# An antibody Fv against HypA: review of the interface

The binder covers a largely helical surface of HypA, a hydrogenase maturation factor from Corynebacterium. Proline, alanine and aromatic side chains form its middle, with arginines, acidic residues, neighboring strands and an N-terminal loop around them.

Target sequence: MASNLPIRVGDVHEVALATQLAAVVKRAAQGRPVARINVEIGALRQVVPASLHYAWRFVSRETSLEDSELALEFLPCIIRCDCGFEGGMNGEYSVLCPECGRPGTVIQGEEFRVIDIEVLRSR

Starting Fv: VH: EVQLVQSGAEVKKPGSSVKVSCKASGGTLSKYGISWVRQAPGQGLEWMGVIWVSPGYTNYAQKFQGRVTITADESTSTAYMELSSLRSEDTAVYYCAREKYGYLLFGYWGQGTLVTVSS VL: NFMLTQPHSVSESPGKTVTISCTRSSIEFDIYFVQWYQQRPGSAPTTVIFESNKRPSGVPDRFSGSIDSSSNSASLTISGLKTEDEADYYCQSFDISAEVDVFGGGTKLTVL

This is the structural model for those sequences.
Amino acid sequence: MASNLPIRVGDVHEVALATQLAAVVKRAAQGRPVARINVEIGALRQVVPASLHYAWRFVSRETSLEDSELALEFLPCIIRCDCGFEGGMNGEYSVLCPECGRPGTVIQGEEFRVIDIEVLRSR
Amino acid sequence: EVQLVQSGAEVKKPGSSVKVSCKASGGTLSKYGISWVRQAPGQGLEWMGVIWVSPGYTNYAQKFQGRVTITADESTSTAYMELSSLRSEDTAVYYCAREKYGYLLFGYWGQGTLVTVSS
Amino acid sequence: NFMLTQPHSVSESPGKTVTISCTRSSIEFDIYFVQWYQQRPGSAPTTVIFESNKRPSGVPDRFSGSIDSSSNSASLTISGLKTEDEADYYCQSFDISAEVDVFGGGTKLTVL
């Protein structure tokens, strides 16, 4: 019986996100060493901060990104409803309008994007 | 440099609650995990839980579920740990810690707060 | 959840080398970083090794860390022992499946 789980992670989601993030950052850095990566993450992405930070260290190890700091800014879910409601969902992942109970249109909360990177100065 | 300064020692009766504060100076709480770790006399380090102020994520060790609440006040850069239904076994030094070398590393430690639970 | 197991105590003479082990209870994956903390009596812990084998600035190079992936264990090695190395040492790792931090039980190092 062979084990095929080199990463036995209950939440593979954050490993996949870290892998995608590394690809984006490497392209933006154009070979320069990276000190810090500023990322916006919407609440609806349901990212566990500790798990994503841990996955980042694993994915970035022994690459040009190894010493980089991942700086996460989490954005709340904001919906707009035909009933006239527009607002944030205080700590909830629901998209149901608190005024009328119908599903609202998500206008913030689905983000996963690099805002900028800070590169190290070359010698 | 970031410094974590905790509230002073407390003496509590069994059945009561304690709330320990942890103020960050020289930095912010909003983008980092703040963990609470305790140490009973002559014993090892025991992780209690964490708060990530953004996005408001908390998680607690199973042993403390239902008795511990970790909160933060961003305007004062202060985290809090409240432990209820105190028993004599809860006598310990309570530390707060924030990452320094990465999100899961405890690089900045508070000075510790002794909580004594006695009748 | 996994557990981290350390010897209760170790002792060695000044100038010698000691190794403190930290064994994870389950053998599951390569994503396994271990931190090591030193704690002297009456003080908060301080980090001596992070990410298994890296030293923070100010930590002497006689402190080193390693992983043995075949036994799912980590080691802290202190060479050239000094009397100020007498302390308690804790390993720590993150359990990504349970989303919790785990400490080893601690090892008391006595320098005789």

All structures and outcomes here are computed predictions, and none has been checked by experiment. Numbering runs sequentially along each chain rather than following an antibody scheme. Binder residues carry VH or VL, and residues without a chain label belong to the target.

At the start, CDR-H2 lies against the target around P49, while CDR-H3, CDR-L1 and CDR-L3 surround Y54. Each variant is built on and compared with the template, the best design up to that point.

## 1. VH Y57M

Once VH Y57M is made, the binder is predicted to grip the target far more loosely than the template does. The CDR-H2 tyrosine rests against V48 and P49, whereas the methionine variant cannot be placed reliably on the target. A flat ring probably covers these nonpolar residues better than a flexible chain can. The tyrosine stays.

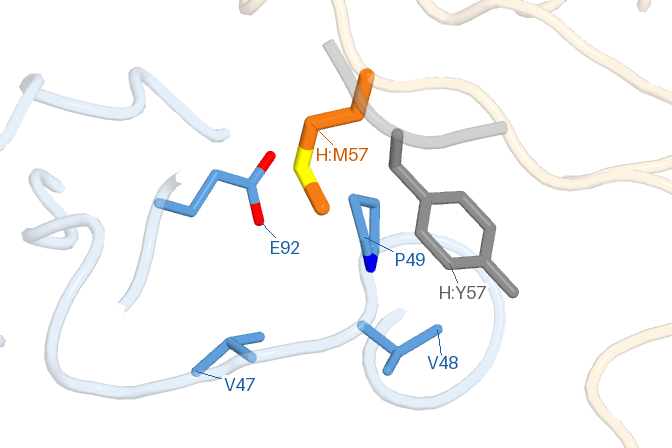
VH Y57M beside target V47, V48, P49 and E92, with the old side chain in gray, the new one in orange and target residues in blue. Dashes in these pictures mark polar contacts in a single prediction; the text follows the consensus of the predictions, so the two can differ.

## 2. VH W52F, VL F29L and VL D30M

Consider VH W52F, VL F29L and VL D30M. Together they are predicted to hurt binding badly. In the template, VH W52 covers P49, A50 and H53, VL F29 meets R8 and V9, and VL D30 grazes P6. Shrinking both aromatic side chains may cost packing, but the variant has no dependable pose and no single mutation can be blamed. None is kept.

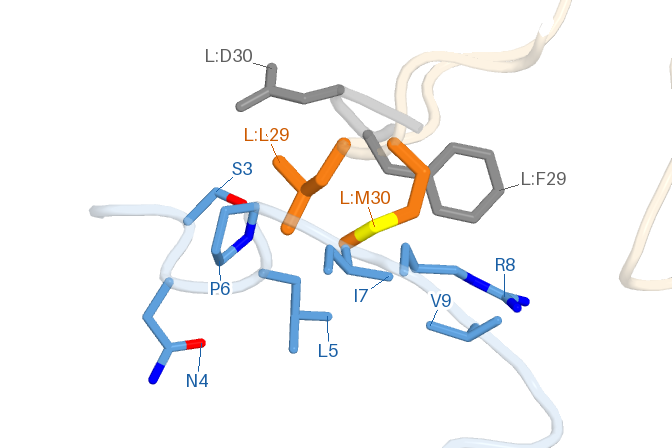
VL F29L and VL D30M near target residues S3 to V9, with the variant laid onto the template's pose.

## 3. VH Y101P

With VH Y101P, the binder likely ranks above the template in predicted affinity. Neither residue holds a steady target contact at this CDR-H3 position, but the adjacent VH G102 gains a backbone hydrogen bond to R57. Proline restricts the backbone and may favor a loop shape that presents its neighbor to the arginine. This variant becomes the template.

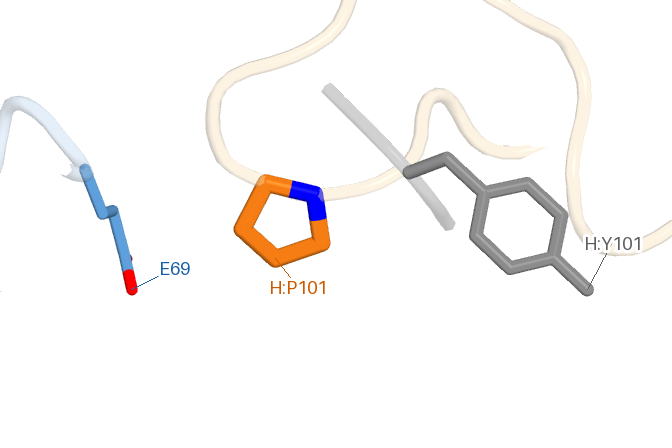
VH Y101P near target E69, with the old binder laid onto the new pose.

## 4. VH P55V

The mutation under evaluation is VH P55V, and the result is modelled as a much looser binder. The CDR-H2 proline touches both P49 and F74, while valine keeps only F74. Elsewhere, VH L104 trades A50 for R57, VL I31 reaches R61, and VL E51 packs against R57. Those gains evidently do not compensate, perhaps because proline both shapes the loop and fits against P49. The proline stays.

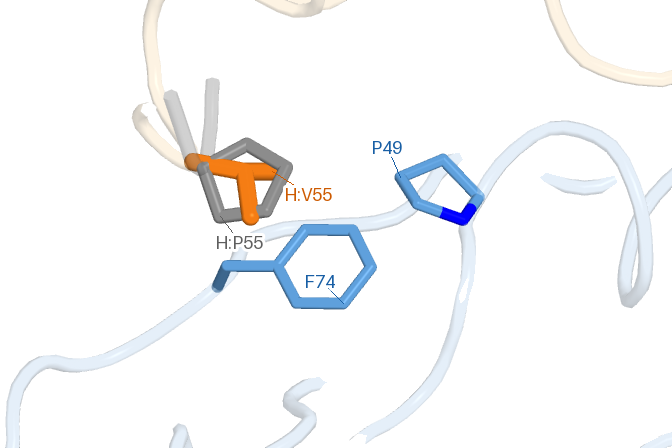
VH P55V with target P49 and F74.

## 5. VH K31N

Bottom line on VH K31N: improved predicted binding. The CDR-H1 lysine sits near R36, another positive charge. Asparagine instead lies against A71 and hydrogen-bonds to the backbone of L72. VL E51 also gains packing with R57, while VL K54 loses a salt bridge to D67. A short, neutral amide plausibly relieves the repulsion and suits the exposed backbone here. The mutation is carried forward.

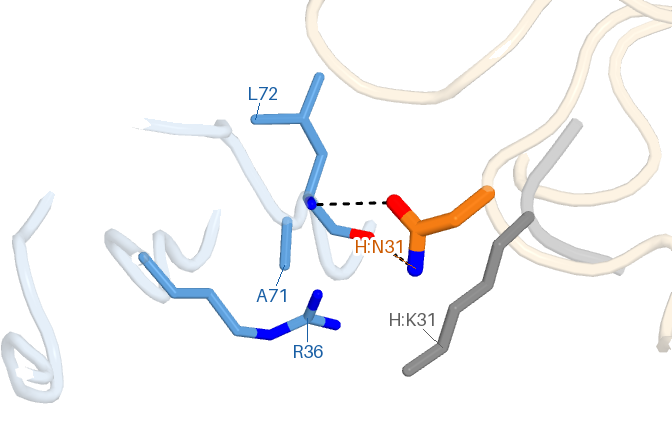
VH K31N with target R36, A71 and L72.

## 6. VL D30G

VL D30G is predicted to weaken binding. This CDR-L1 position is peripheral: aspartate just brushes F58, and glycine just brushes V9. Across the interface, VH N31 loses its contacts with A71 and L72. The local contacts do not explain the result, though glycine may make the loop too flexible. The template is unchanged.

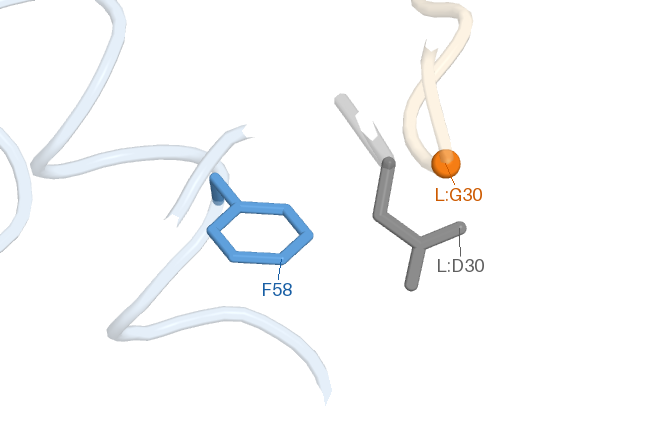
VL D30G near target F58.

## 7. VH L104Y, VL I31P and VL F33W

Once VH L104Y, VL I31P and VL F33W are made, the expected grip is far looser than the template's. All three sites face the central helix. VH L104 meets H53 and Y54, and VL I31 meets Y54 and F58. VL F33 covers Y54, R57, F58 and R61, with a backbone hydrogen bond to Y54.

No trustworthy bound arrangement emerges for the variant. Larger rings may crowd the helix and proline may distort CDR-L1, but these effects cannot be separated. The set is dropped.

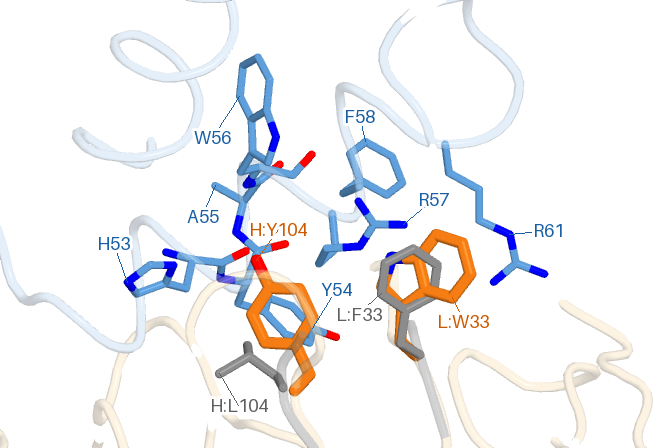
VL F33W and VH L104Y against target H53 to F58 and R61, with the variant laid onto the template's pose.

## 8. VH S54I, VH Y103R and VL Y32M

Take VH S54I, VH Y103R and VL Y32M together. They hurt predicted binding severely, and the pose shifts. VH S54 only skims P49 and F74, whereas isoleucine presses against F74, L75 and P76. VH Y103 lies against R57, while its replacement touches E69 and brings a like charge close to R57. VL position 32 hardly touches Y54 in either form.

VH N31 slides from A71 and L72 to E73 and F74, and VH W52 loses A50. Charge repulsion and added bulk could both displace the binder, though neither is isolated. The template stands.

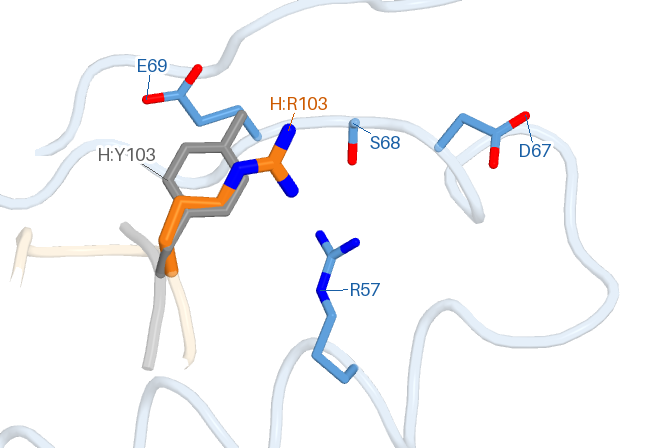
VH Y103R with target R57, D67, S68 and E69, with the old binder laid onto the new pose.

## 9. VH Y103F

With VH Y103F, the binder is expected to rank below the template. Both rings lie against R57. VL K54 regains its salt bridge to D67, while VH N31 lets go of A71 and L72. Only a hydroxyl is removed, so it presumably helps in these polar surroundings, although no specific bond accounts for that. Tyrosine is retained.

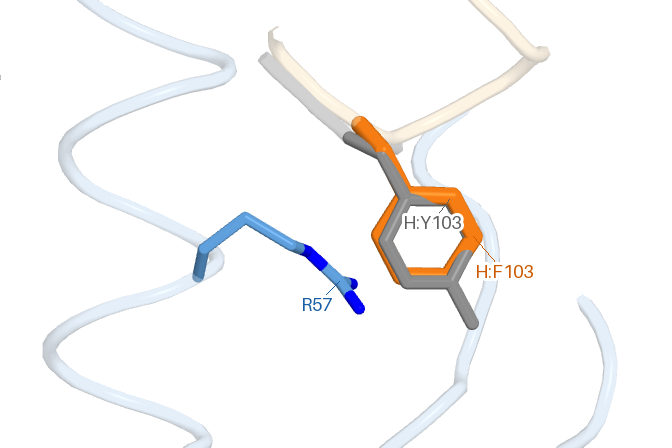
VH Y103F beside target R57.

## 10. VH G102Q

Next under evaluation is VH G102Q, which gives a looser predicted binder than the template. Glutamine keeps the backbone hydrogen bond to R57 and adds packing with E69. VL F29 gains V9, but VH N31 loses A71 and L72. The turn beside VH P101 may need glycine's backbone freedom more than an extra contact. Glycine stays.

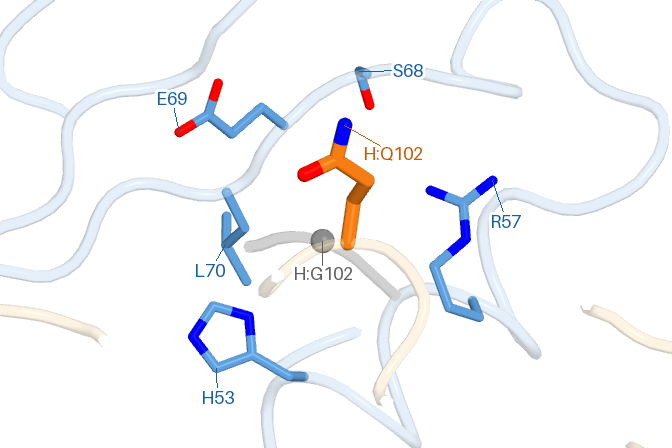
VH G102Q with target H53, R57, S68, E69 and L70.

## 11. VH N31Y

The verdict on VH N31Y: poorer computed binding. Tyrosine rests on E73, giving up asparagine's contact with A71 and its hydrogen bond to the L72 backbone. The salt bridge from VL K54 to D67 returns. The ring seems too large to sit where the amide does, suggesting that neutrality alone is not enough here. It is not adopted.

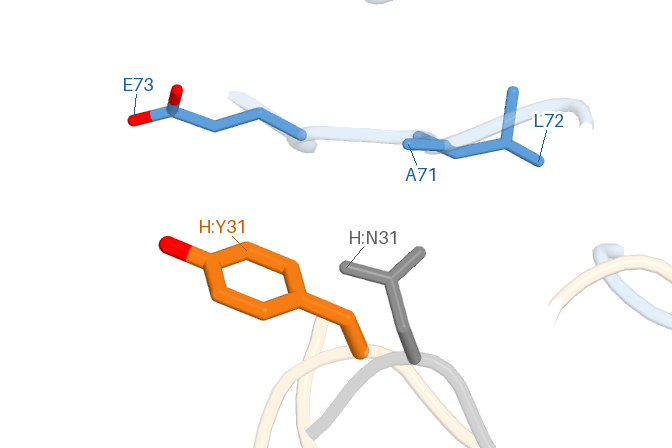
VH N31Y with target A71, L72 and E73.

## 12. VH N31R

VH N31R weakens modelled binding. Arginine loses the A71 and L72 contacts and, like the original lysine, puts a positive charge near R36. VL K54 again pairs with D67. Lysine, tyrosine and arginine all trail asparagine, which points to a preference for a compact, uncharged residue. Asparagine remains in the template.

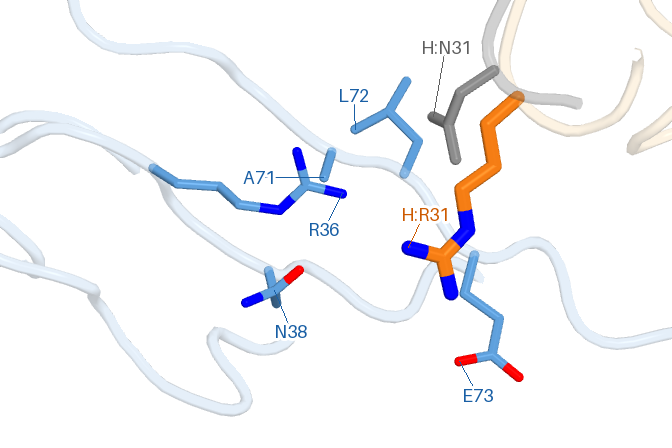
VH N31R with target R36, N38, A71, L72 and E73.

## 13. VH E99D, VH L105G and VL N53K

Once VH E99D, VH L105G and VL N53K are made, the binder is predicted to hold the target more tightly than the template does. Neither the CDR-H3 sites nor the CDR-L2 site contacts the target steadily, before or after. Instead, VL Y32 gains packing against V9, F58 and R61, while VL I31 loses Y54 and VH N31 loses A71 and L72.

The benefit is probably indirect, through resettling of the loops, and cannot be assigned to one mutation. Losing the VH N31 contacts evidently need not lower the ranking, so it is a doubtful explanation for earlier declines. All three mutations enter the template.

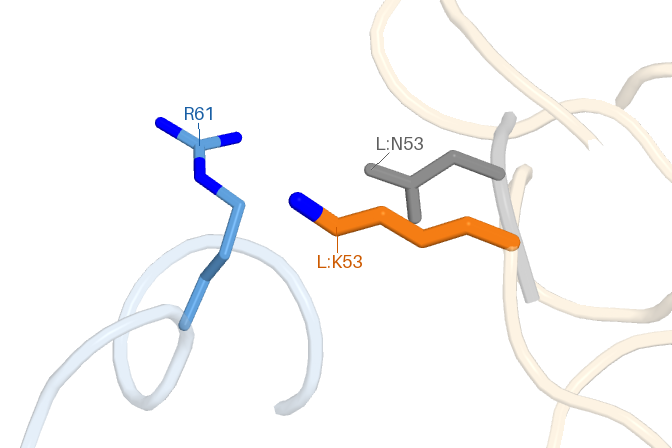
VL N53K near target R61.

## 14. VL F29Y

Now consider VL F29Y. It leaves predicted binding about the same. Phenylalanine touches I7 in the N-terminal loop, and tyrosine touches both I7 and V12. VL I31 gains Y54 and F58, and VL F33 gains a backbone hydrogen bond to Y54, but VL Y32 loses V9, F58 and R61. CDR-L1 appears to exchange one set of contacts for a comparable one. The template keeps phenylalanine.

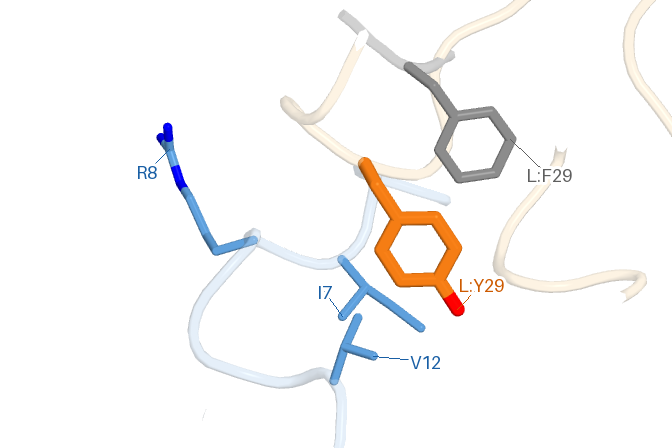
VL F29Y with target I7, R8 and V12.

## 15. VH W52Y

With VH W52Y, the binder likely ranks alongside the template in computed affinity. Tyrosine preserves tryptophan's packing against P49 and A50 but no longer reaches H53. An aromatic cover over the start of the helix may therefore be sufficient. Tryptophan is kept.

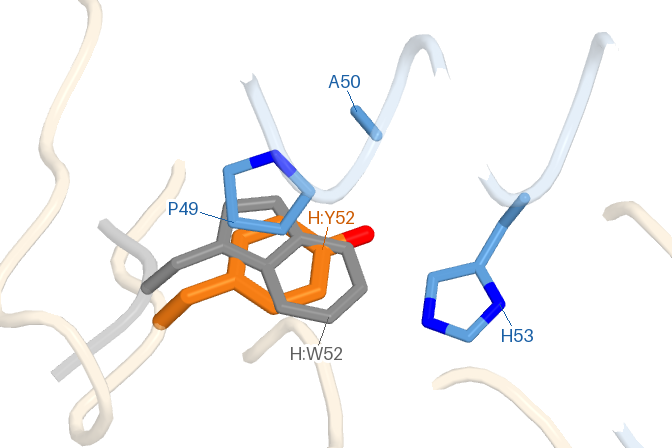
VH W52Y with target P49, A50 and H53.

## 16. VL F94Y

Here the mutation is VL F94Y, and the variant is modelled to bind about as tightly as the template. Either CDR-L3 ring sits against A50, S51 and Y54, and tyrosine adds a hydrogen bond to S51. Meanwhile, VL Y32 loses V9, F58 and R61. That loss, or the cost of stripping water from the hydroxyl, may offset the new bond. The mutation is not carried forward.

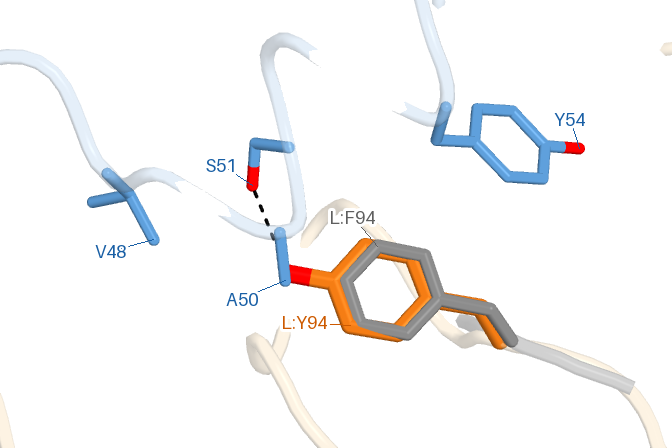
VL F94Y with target V48, A50, S51 and Y54.

## The resulting design

Variant 13 is the best overall, with a confidently modelled interface and far better predicted binding than the start. It carries VH K31N, VH E99D, VH Y101P, VH L105G and VL N53K.

Final Fv: VH: EVQLVQSGAEVKKPGSSVKVSCKASGGTLSNYGISWVRQAPGQGLEWMGVIWVSPGYTNYAQKFQGRVTITADESTSTAYMELSSLRSEDTAVYYCARDKPGYLGFGYWGQGTLVTVSS VL: NFMLTQPHSVSESPGKTVTISCTRSSIEFDIYFVQWYQQRPGSAPTTVIFESKKRPSGVPDRFSGSIDSSSNSASLTISGLKTEDEADYYCQSFDISAEVDVFGGGTKLTVL

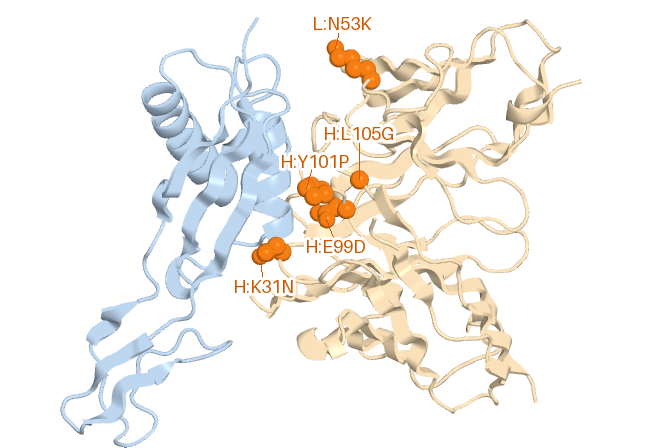
The final complex, with the target in pale blue, the binder in pale orange and side chains that differ from the start as orange spheres.

## What this surface wants

The predictions favor aromatic and nonpolar cover along the helix. At its start, they favor tyrosine at VH 57 against V48 and P49, proline at VH 55 against P49 and F74, and tryptophan or tyrosine at VH 52. Target Y54 is enclosed by VH L104, VL F33, VL I96 and either phenylalanine or tyrosine at VL 94. Both of those rings also serve at VL 29, against I7. In the final model, VL Y32 covers V9, F58 and R61, and VL K54 pairs with E66 and D67.

Around this core, the predictions prefer a small neutral amide at VH 31 and proline, glycine and tyrosine at VH 101 to 103. VH D99, VH G105 and VL K53 are supported only as a set. The results argue against positive charge near R36, glycine at VL 30, and methionine at VH 57 or valine at VH 55. Arginine at VH 103 and bulkier rings against the central helix are also suspect, though they were tried only in combinations. Added contacts alone do not ensure better predicted binding, and the shape of the loops seems to matter as well.